# Designing an antibody against a Trichophyton cyanovirin-N domain

The target is a cyanovirin-N domain-containing protein from the fungus Trichophyton, possibly just one domain of it. The site spans strands, loops and short helical stretches, and mixes charged, polar and hydrophobic side chains.

Target sequence: MSFHQSAQGVRLEDDHVLVAELRNDNGDYVTARLDLNSVLGNFNGNFSWGERDFSNSACNIRLQFDEAINLPILRATLTTSSGDQVARDVNLAERITNKNGCFELQ

Starting antibody Fv: VH: EVQLVESGGGLVQPGGSLRLSCAASGYNIRLWSMHWVRQAPGKGLEWVARVDPKRGETSYNQKFKGRFTLSVDNSKNTAYLQMNSLRAEDTAVYYCAREFFEWWGQGTLVTVSS VL: DIQMTQSPSSLSASVGDRVTITCRSSQSSSSGIVLNFVHWYQQKPGKAPKLLIYTNDKLASGVPSRFSGSGSGTDFTLTISSLQPEDFATYFCSQKYGSHTTFGQGTKVEIK

Folding the sequences together gives this model.
Amino acid sequence: MSFHQSAQGVRLEDDHVLVAELRNDNGDYVTARLDLNSVLGNFNGNFSWGERDFSNSACNIRLQFDEAINLPILRATLTTSSGDQVARDVNLAERITNKNGCFELQ
Amino acid sequence: EVQLVESGGGLVQPGGSLRLSCAASGYNIRLWSMHWVRQAPGKGLEWVARVDPKRGETSYNQKFKGRFTLSVDNSKNTAYLQMNSLRAEDTAVYYCAREFFEWWGQGTLVTVSS
Amino acid sequence: DIQMTQSPSSLSASVGDRVTITCRSSQSSSSGIVLNFVHWYQQKPGKAPKLLIYTNDKLASGVPSRFSGSGSGTDFTLTISSLQPEDFATYFCSQKYGSHTTFGQGTKVEIK
Repeated sequence: MSFHQSAQGVRLEDDHVLVAELRNDNGDYVTARLDLNSVLGNFNGNFSWGERDFSNSACNIRLQFDEAINLPILRATLTTSSGDQVARDVNLAERITNKNGCFELQ
Repeated sequence: EVQLVESGGGLVQPGGSLRLSCAASGYNIRLWSMHWVRQAPGKGLEWVARVDPKRGETSYNQKFKGRFTLSVDNSKNTAYLQMNSLRAEDTAVYYCAREFFEWWGQGTLVTVSS
Repeated sequence: DIQMTQSPSSLSASVGDRVTITCRSSQSSSSGIVLNFVHWYQQKPGKAPKLLIYTNDKLASGVPSRFSGSGSGTDFTLTISSLQPEDFATYFCSQKYGSHTTFGQGTKVEIK
């Protein structure tokens, strides 16, 4: 289902590449990568799934694991169409799953 | 306010070349990708190409393979569409549009005719 | 490769009518990632297109609430709940797959 419950070492590389060791069907953890710029955009200061290149118009990008909720939250400051800077977040687990050691979108 | 202005259209003979410009104002062109879309007289919209000006990545409609090239001059906040080996069927109004097609230019007419 | 087929290609309607335009995607499971749904645009003669609906059902800034979008799978719909004089125009859909975009062929809405 959601990838974070069967993952280790969840992190971002280069501000936009999601990397983790995902448990596969054999119980082994294998390294998986997903470029979030291929699946997320910034539409007027909001994260938008199914768009691209969110990091081009973002700063202060980090992945925070919220221990109280146990969710992989991507946080960033996004630039709006008018040039304003707004803090936003998105729960990566809402669309990203672990399928046999690979990231998959649903 | 965000504004996109195309220029460089005109009359050109078959086999000729033309470079279109899309000048952006009201935002930094590096922040969002730019599309080119064309519309032949009385016809629908046809996606031509996309450039990510920050990463330098380009994507093209396969129909234009090898004839059209995008580039960006970030210092001028401007994207360019170089069109080579032009044909009569390339006659159209050419628009630039921002990543989500939420902002469009007014278009520049390219006429390929002898 | 994704193709978008709109229907109808044209229609005649009166002010106040409810208008429905559909867009069908040729979406293939073996194609690249198709994460975007359908976007809708309005174009008036001699003008650039204007974004109306993005991501199936979200209204673009400044678009009146009489416009709405819906759909799932391969079938998508733009609805104008009560047609106004300024709504006589041509409407396009689009879909992205990977870094590519495909537009539908357009639907012309004319005054009856």

Antibody residues carry the prefix VH or VL and are numbered sequentially along each chain, while unprefixed residues belong to the target. Every structure and binding change here is a computational prediction rather than a measurement. Each design is built from and compared with the working design, the best one so far.

1. VH L31 in CDR-H1 rests against S57, and VH R98 in CDR-H3 hydrogen-bonds to S81. What happens with VH L31→H and VH R98→H? The pair is predicted to be harmful and is dropped. The model cannot place the antibody reliably, so no contacts explain the result, and neither mutation can be blamed alone.

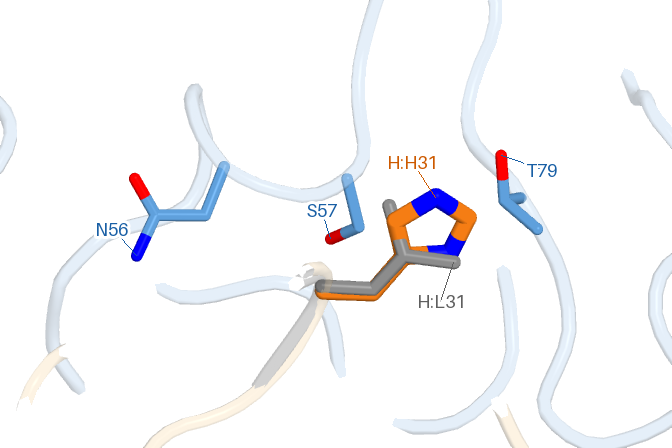
VH L31→H near target N56, S57 and T79, with the old side chain gray, the new one orange and target residues blue. The close-ups each come from a single predicted structure, whose polar contacts are dashed; only those that persist from model to model count as bonds in the text.

2. VH F100 in CDR-H3 lies against G41, N42, F43 and E51. How does VH F100→I fare? By the model, this design is less likely to bind, so phenylalanine stays. The new binding geometry is uncertain, but a branched side chain may cover this patch less well than a flat ring.

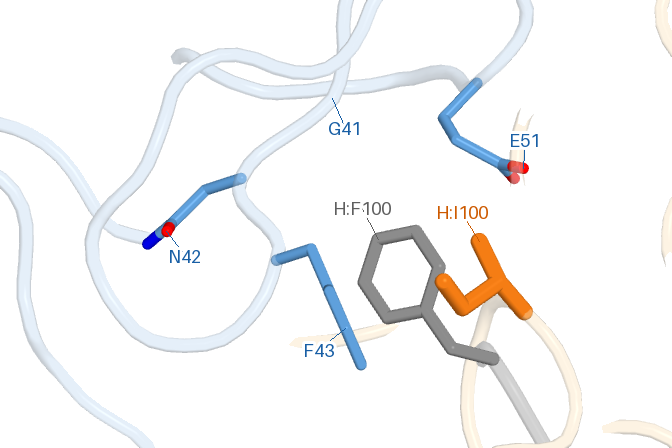
VH F100→I with target G41, N42, F43 and E51.

3. What if VH L31→A shortens the side chain that touches S57? The mutation is predicted to be very harmful and is discarded. No dependable complex emerges, though the result suggests that leucine's bulk supports either the contact or the shape of its own loop.

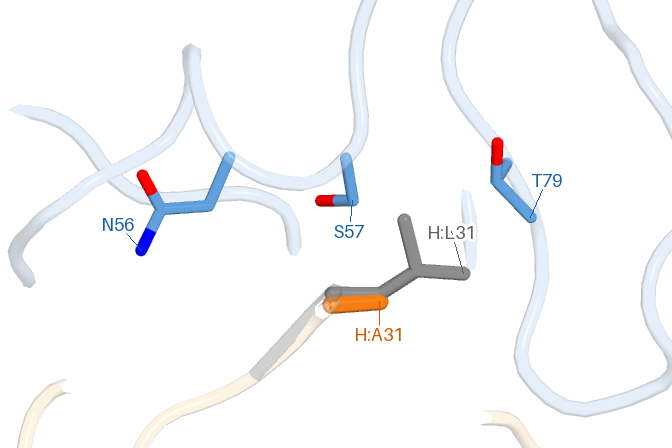
VH L31→A with target N56, S57 and T79.

4. VH R50 in CDR-H2 forms a salt bridge with D53 but also sits near the positive R52. What does VH R50→G do? It makes binding far less likely, by the model, and arginine stays. There is no trustworthy structure to inspect. Losing the salt bridge, perhaps along with some backbone rigidity, probably outweighs any relief from repulsion.

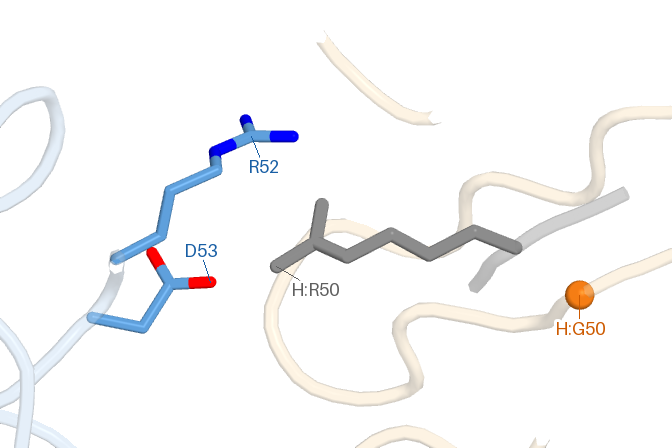
VH R50→G with target R52 and D53.

5. VL F37 in CDR-L1 has no consistent target contact, and VL S99 in CDR-L3 grazes R52. What follows from VL F37→A with VL S99→T? The pair is predicted to be helpful and enters the working design. The alanine sits against G50, while the threonine still only grazes R52. VL H39 gains a hydrogen bond to E51 and VL I33 meets V39, although VL L35 leaves L105. Removing the ring may let CDR-L1 settle differently, but neither mutation is tested alone.

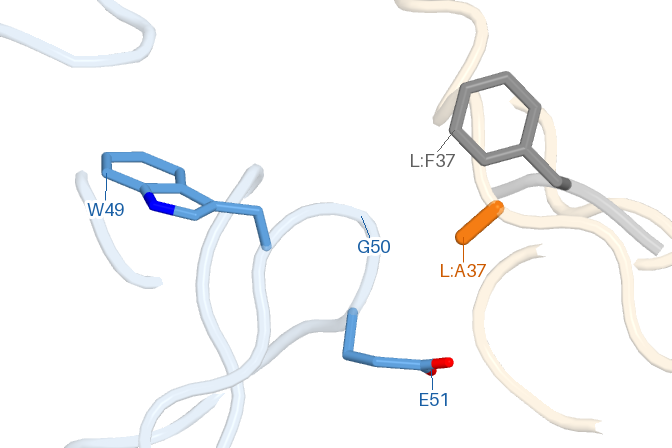
VL F37→A with target W49, G50 and E51.

6. VH L31 now touches S57 and T79, and the framework residue VL Y54 lies against F43. How does VH L31→A with VL Y54→I turn out? The model makes this design far less likely to bind, and it is set aside. Its placement on the target is unreliable. Since the alanine is predicted to be very harmful alone, the isoleucine's share is unclear.

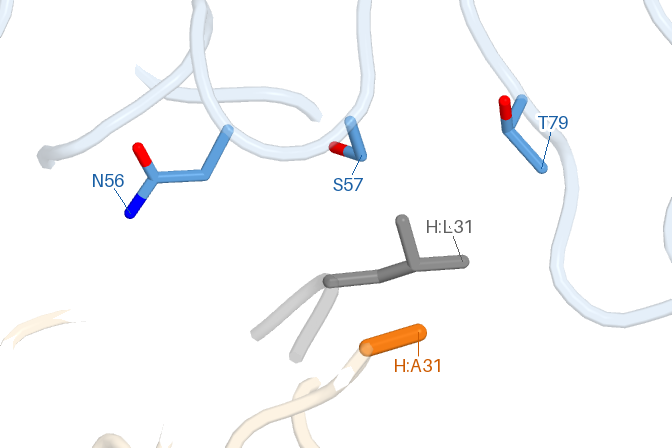
VH L31→A beside target N56, S57 and T79.

7. VH D52 in CDR-H2 hydrogen-bonds to N56 near the similarly negative D53, while VL T55 in CDR-L2 brushes S48 and W49. What comes of VH D52→P and VL T55→E? Together they are predicted to be harmful, so neither is kept. The glutamate touches and hydrogen-bonds to S48, VH P53 meets N56, and VL T99 settles against R52. However, the proline at VH 52 makes no lasting contact, VH S33 loses its hydrogen bond to D53, and VL I33 leaves V39. The lost polar contacts may outweigh the gains.

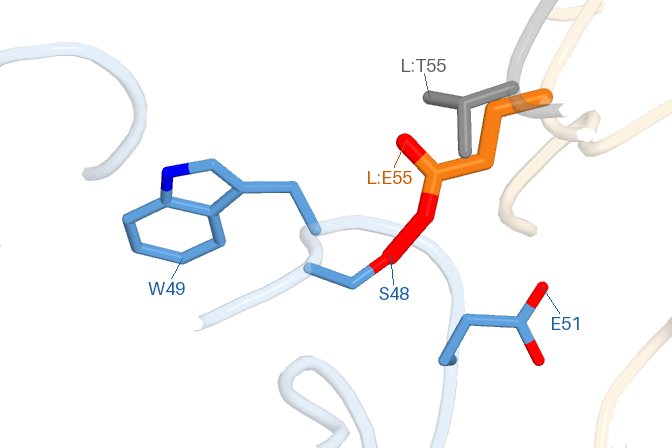
VL T55→E with target S48, W49 and E51.

8. VH D52 still bonds to N56 beside D53, and VL S31 in CDR-L1 has no regular partner. What about VH D52→N with VL S31→T? This design is more likely to bind, by the model, and becomes the working design. Asparagine keeps the N56 hydrogen bond, the threonine stays unengaged, and VL I33 loses its hold on V39. The likeliest reason for the gain is that the neutral amide removes repulsion from D53 while preserving the bond, though the pair leaves this unproven.

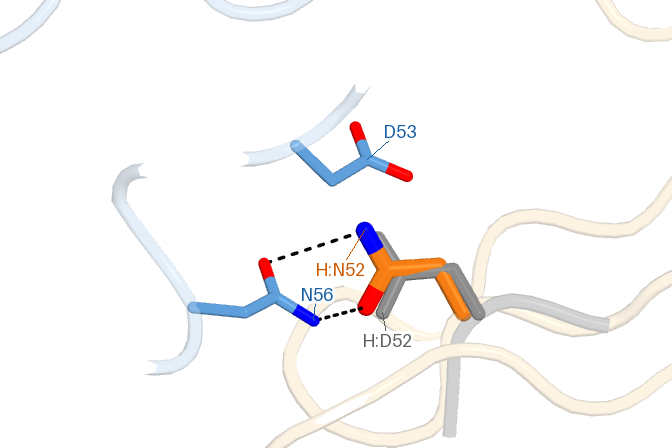
VH D52→N with target D53 and N56.

9. VL S30 and VL N36 in CDR-L1 and VL A60 in CDR-L2 all lack stable target contacts. What is the effect of VL S30→V, VL N36→S and VL A60→V? The trio is predicted to be helpful and is carried forward. Neither valine engages the target, and the serine only skims G50. Yet VL L35 now nestles against W49, R95 and L105, while VL T55 loses a hydrogen bond to S48. The benefit may be indirect, arising from a repositioned CDR-L1.

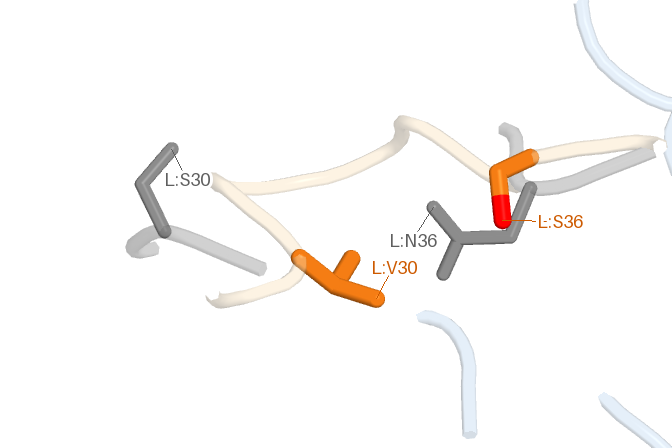
VL S30→V and VL N36→S, with the old binder laid onto the new pose and no target residue close enough to draw.

10. VH F100 covers G41, N42, F43 and E51, and VL Y54 also leans on F43. Where do VH F100→I and VL Y54→K lead? Binding becomes far less likely, by the model, so both rings stay. Isoleucine keeps F43 and E51 but gives up G41 and N42, and lysine touches F43 and hydrogen-bonds to S48. Elsewhere, VH L31 gains T79, VL L35 leaves R95, and VL T55 loses a hydrogen bond to E51. Reduced aromatic coverage around F43 is a plausible cause.

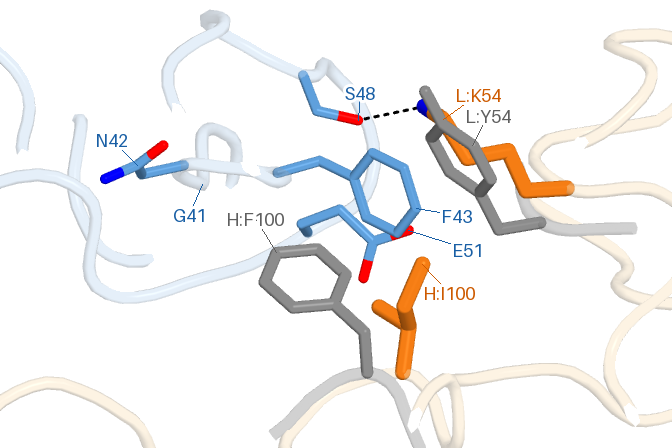
VH F100→I and VL Y54→K with target G41, N42, F43, S48 and E51.

11. VH S33 in CDR-H1 hydrogen-bonds to D53, while VH P53 in CDR-H2 has no steady partner. What do VH S33→P and VH P53→I bring? They are predicted to be harmless but of no clear benefit, and the working design is unchanged. The new proline lightly touches D53 and N56, the isoleucine finds no partner, and VH K54 gains a hydrogen bond to the N56 backbone. Gains and losses may roughly cancel.

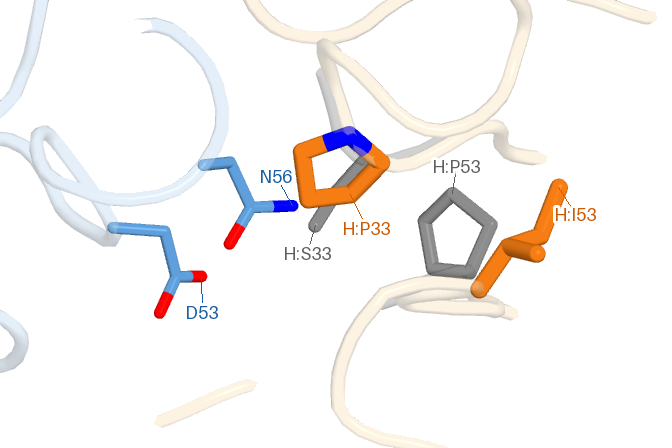
VH S33→P and VH P53→I with target D53 and N56.

12. VH L31 touches S57. In CDR-L1, VL I33 skims L34, V39, F103 and L105, and VL H39 hydrogen-bonds to E51. How do VH L31→F, VL I33→S and VL H39→F fare? The combination is predicted to be very harmful and is rejected. The first two positions keep their partners, but VL F39 can only lie against E51. VH W32 trades its hydrogen bond to the N42 backbone for simple contact, while VL T55 gains one to S48. Leaving the E51 carboxylate beside a nonpolar ring may account for part of the cost.

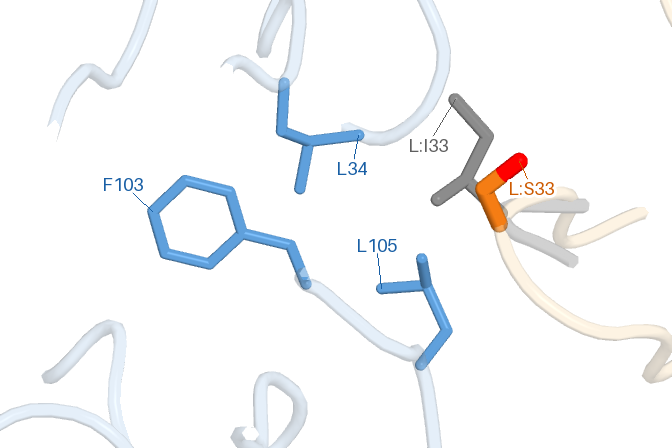
VL I33→S with target L34, F103 and L105.

13. VL L35 in CDR-L1 sits among W49, G50, R95 and L105, and VH F100 spans G41, N42, F43 and E51. What if VH F100→I accompanies VL L35→F? By the model, the result is far less likely to bind, and it is not kept. The isoleucine again misses G41 and N42, and the new phenylalanine misses R95, although VH E99 is no longer close to D53. Shape seems to matter beyond hydrophobicity, but the VL mutation's own effect is not isolated.

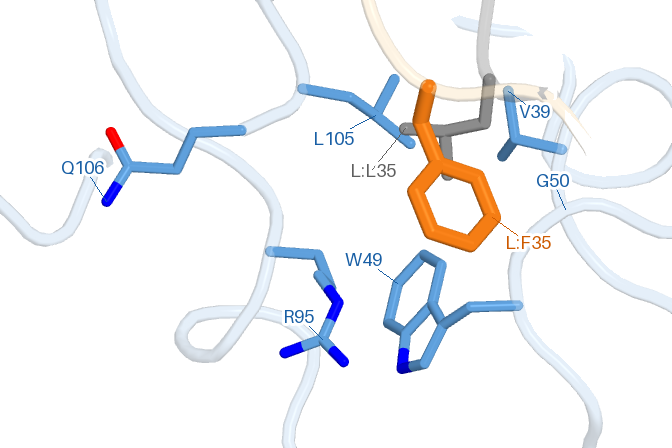
VL L35→F with target V39, W49, G50, R95, L105 and Q106.

14. VH S33 still hydrogen-bonds to D53. What does VH S33→P do alone? It is predicted to be helpful and joins the working design. Proline presses against D53 and the VH L31 backbone gains a hydrogen bond to S57, while VL A37 leaves G50. The rigid ring may hold CDR-H1 in a favorable shape. Comparison with design 11 suggests that VH P53→I cancels the benefit there.

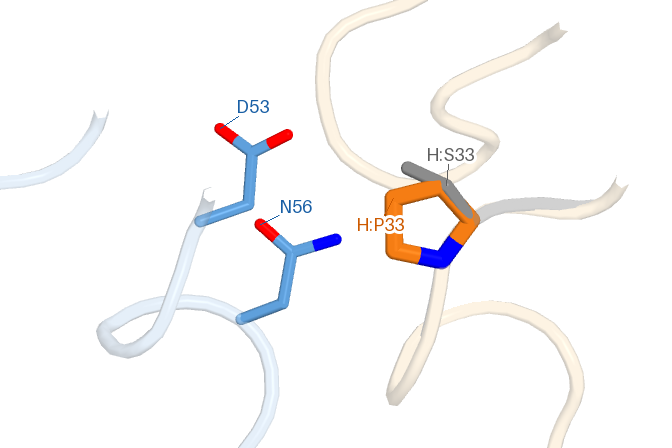
VH S33→P with target D53 and N56.

15. VH E99 in CDR-H3 lies near the similarly negative E51 and D53. What happens when VH E99→D shortens it? The model finds binding less likely, so glutamate stays. Aspartate sits clear of those charges and just brushes N42, but the backbone hydrogen bonds from VH R30 to N56 and VH L31 to S57 disappear, as does contact between VL V30 and L105. The longer side chain may help maintain the overall fit.

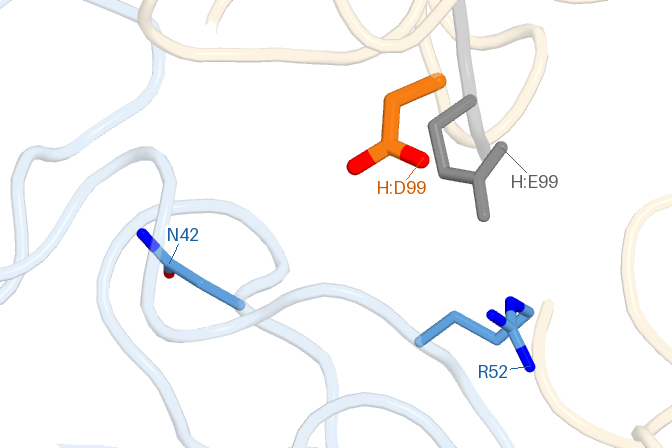
VH E99→D with target N42 and R52.

The best overall is design 14, which has a confidently predicted interface and is far more likely to bind than the start, by the model. It carries S33→P and D52→N in VH, and S30→V, S31→T, N36→S, F37→A, A60→V and S99→T in VL.

Final sequence: VH: EVQLVESGGGLVQPGGSLRLSCAASGYNIRLWPMHWVRQAPGKGLEWVARVNPKRGETSYNQKFKGRFTLSVDNSKNTAYLQMNSLRAEDTAVYYCAREFFEWWGQGTLVTVSS VL: DIQMTQSPSSLSASVGDRVTITCRSSQSSVTGIVLSAVHWYQQKPGKAPKLLIYTNDKLVSGVPSRFSGSGSGTDFTLTISSLQPEDFATYFCSQKYGTHTTFGQGTKVEIK

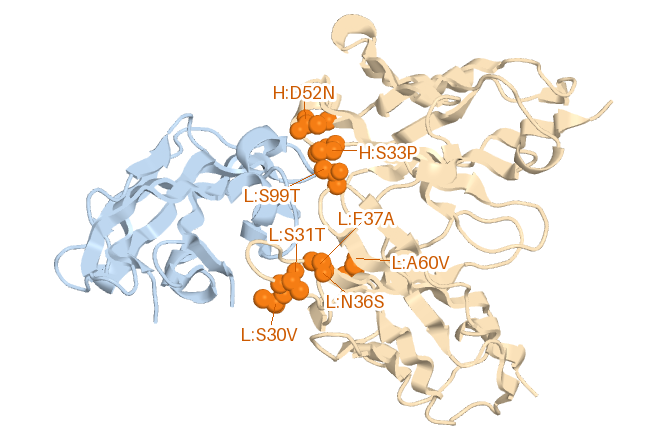
The whole final complex, with the target pale blue, the binder pale orange and side chains that differ from the start as orange spheres.

What does this target want from a binder? Around F43, the predictions favor aromatic rings at VH 100 and, less certainly, VL 54. They favor leucine at VL 35 against W49, R95 and L105, in a loop with a small residue at VL 37. The target's acids suit positive or hydrogen-bonding partners: VH R50 for D53, and VL H39, VL T55 and VL K96 for E51. Along D53, N56 and S57, the preferred set is leucine at VH 31, proline at VH 33 and a neutral amide at VH 52, with VH W32 bonding to the N42 backbone.

The predictions argue against trimming VH L31 or VH R50, or swapping the VH F100 ring for isoleucine. They also caution against removing every close pair of like charges, since shortening VH E99 costs contacts elsewhere.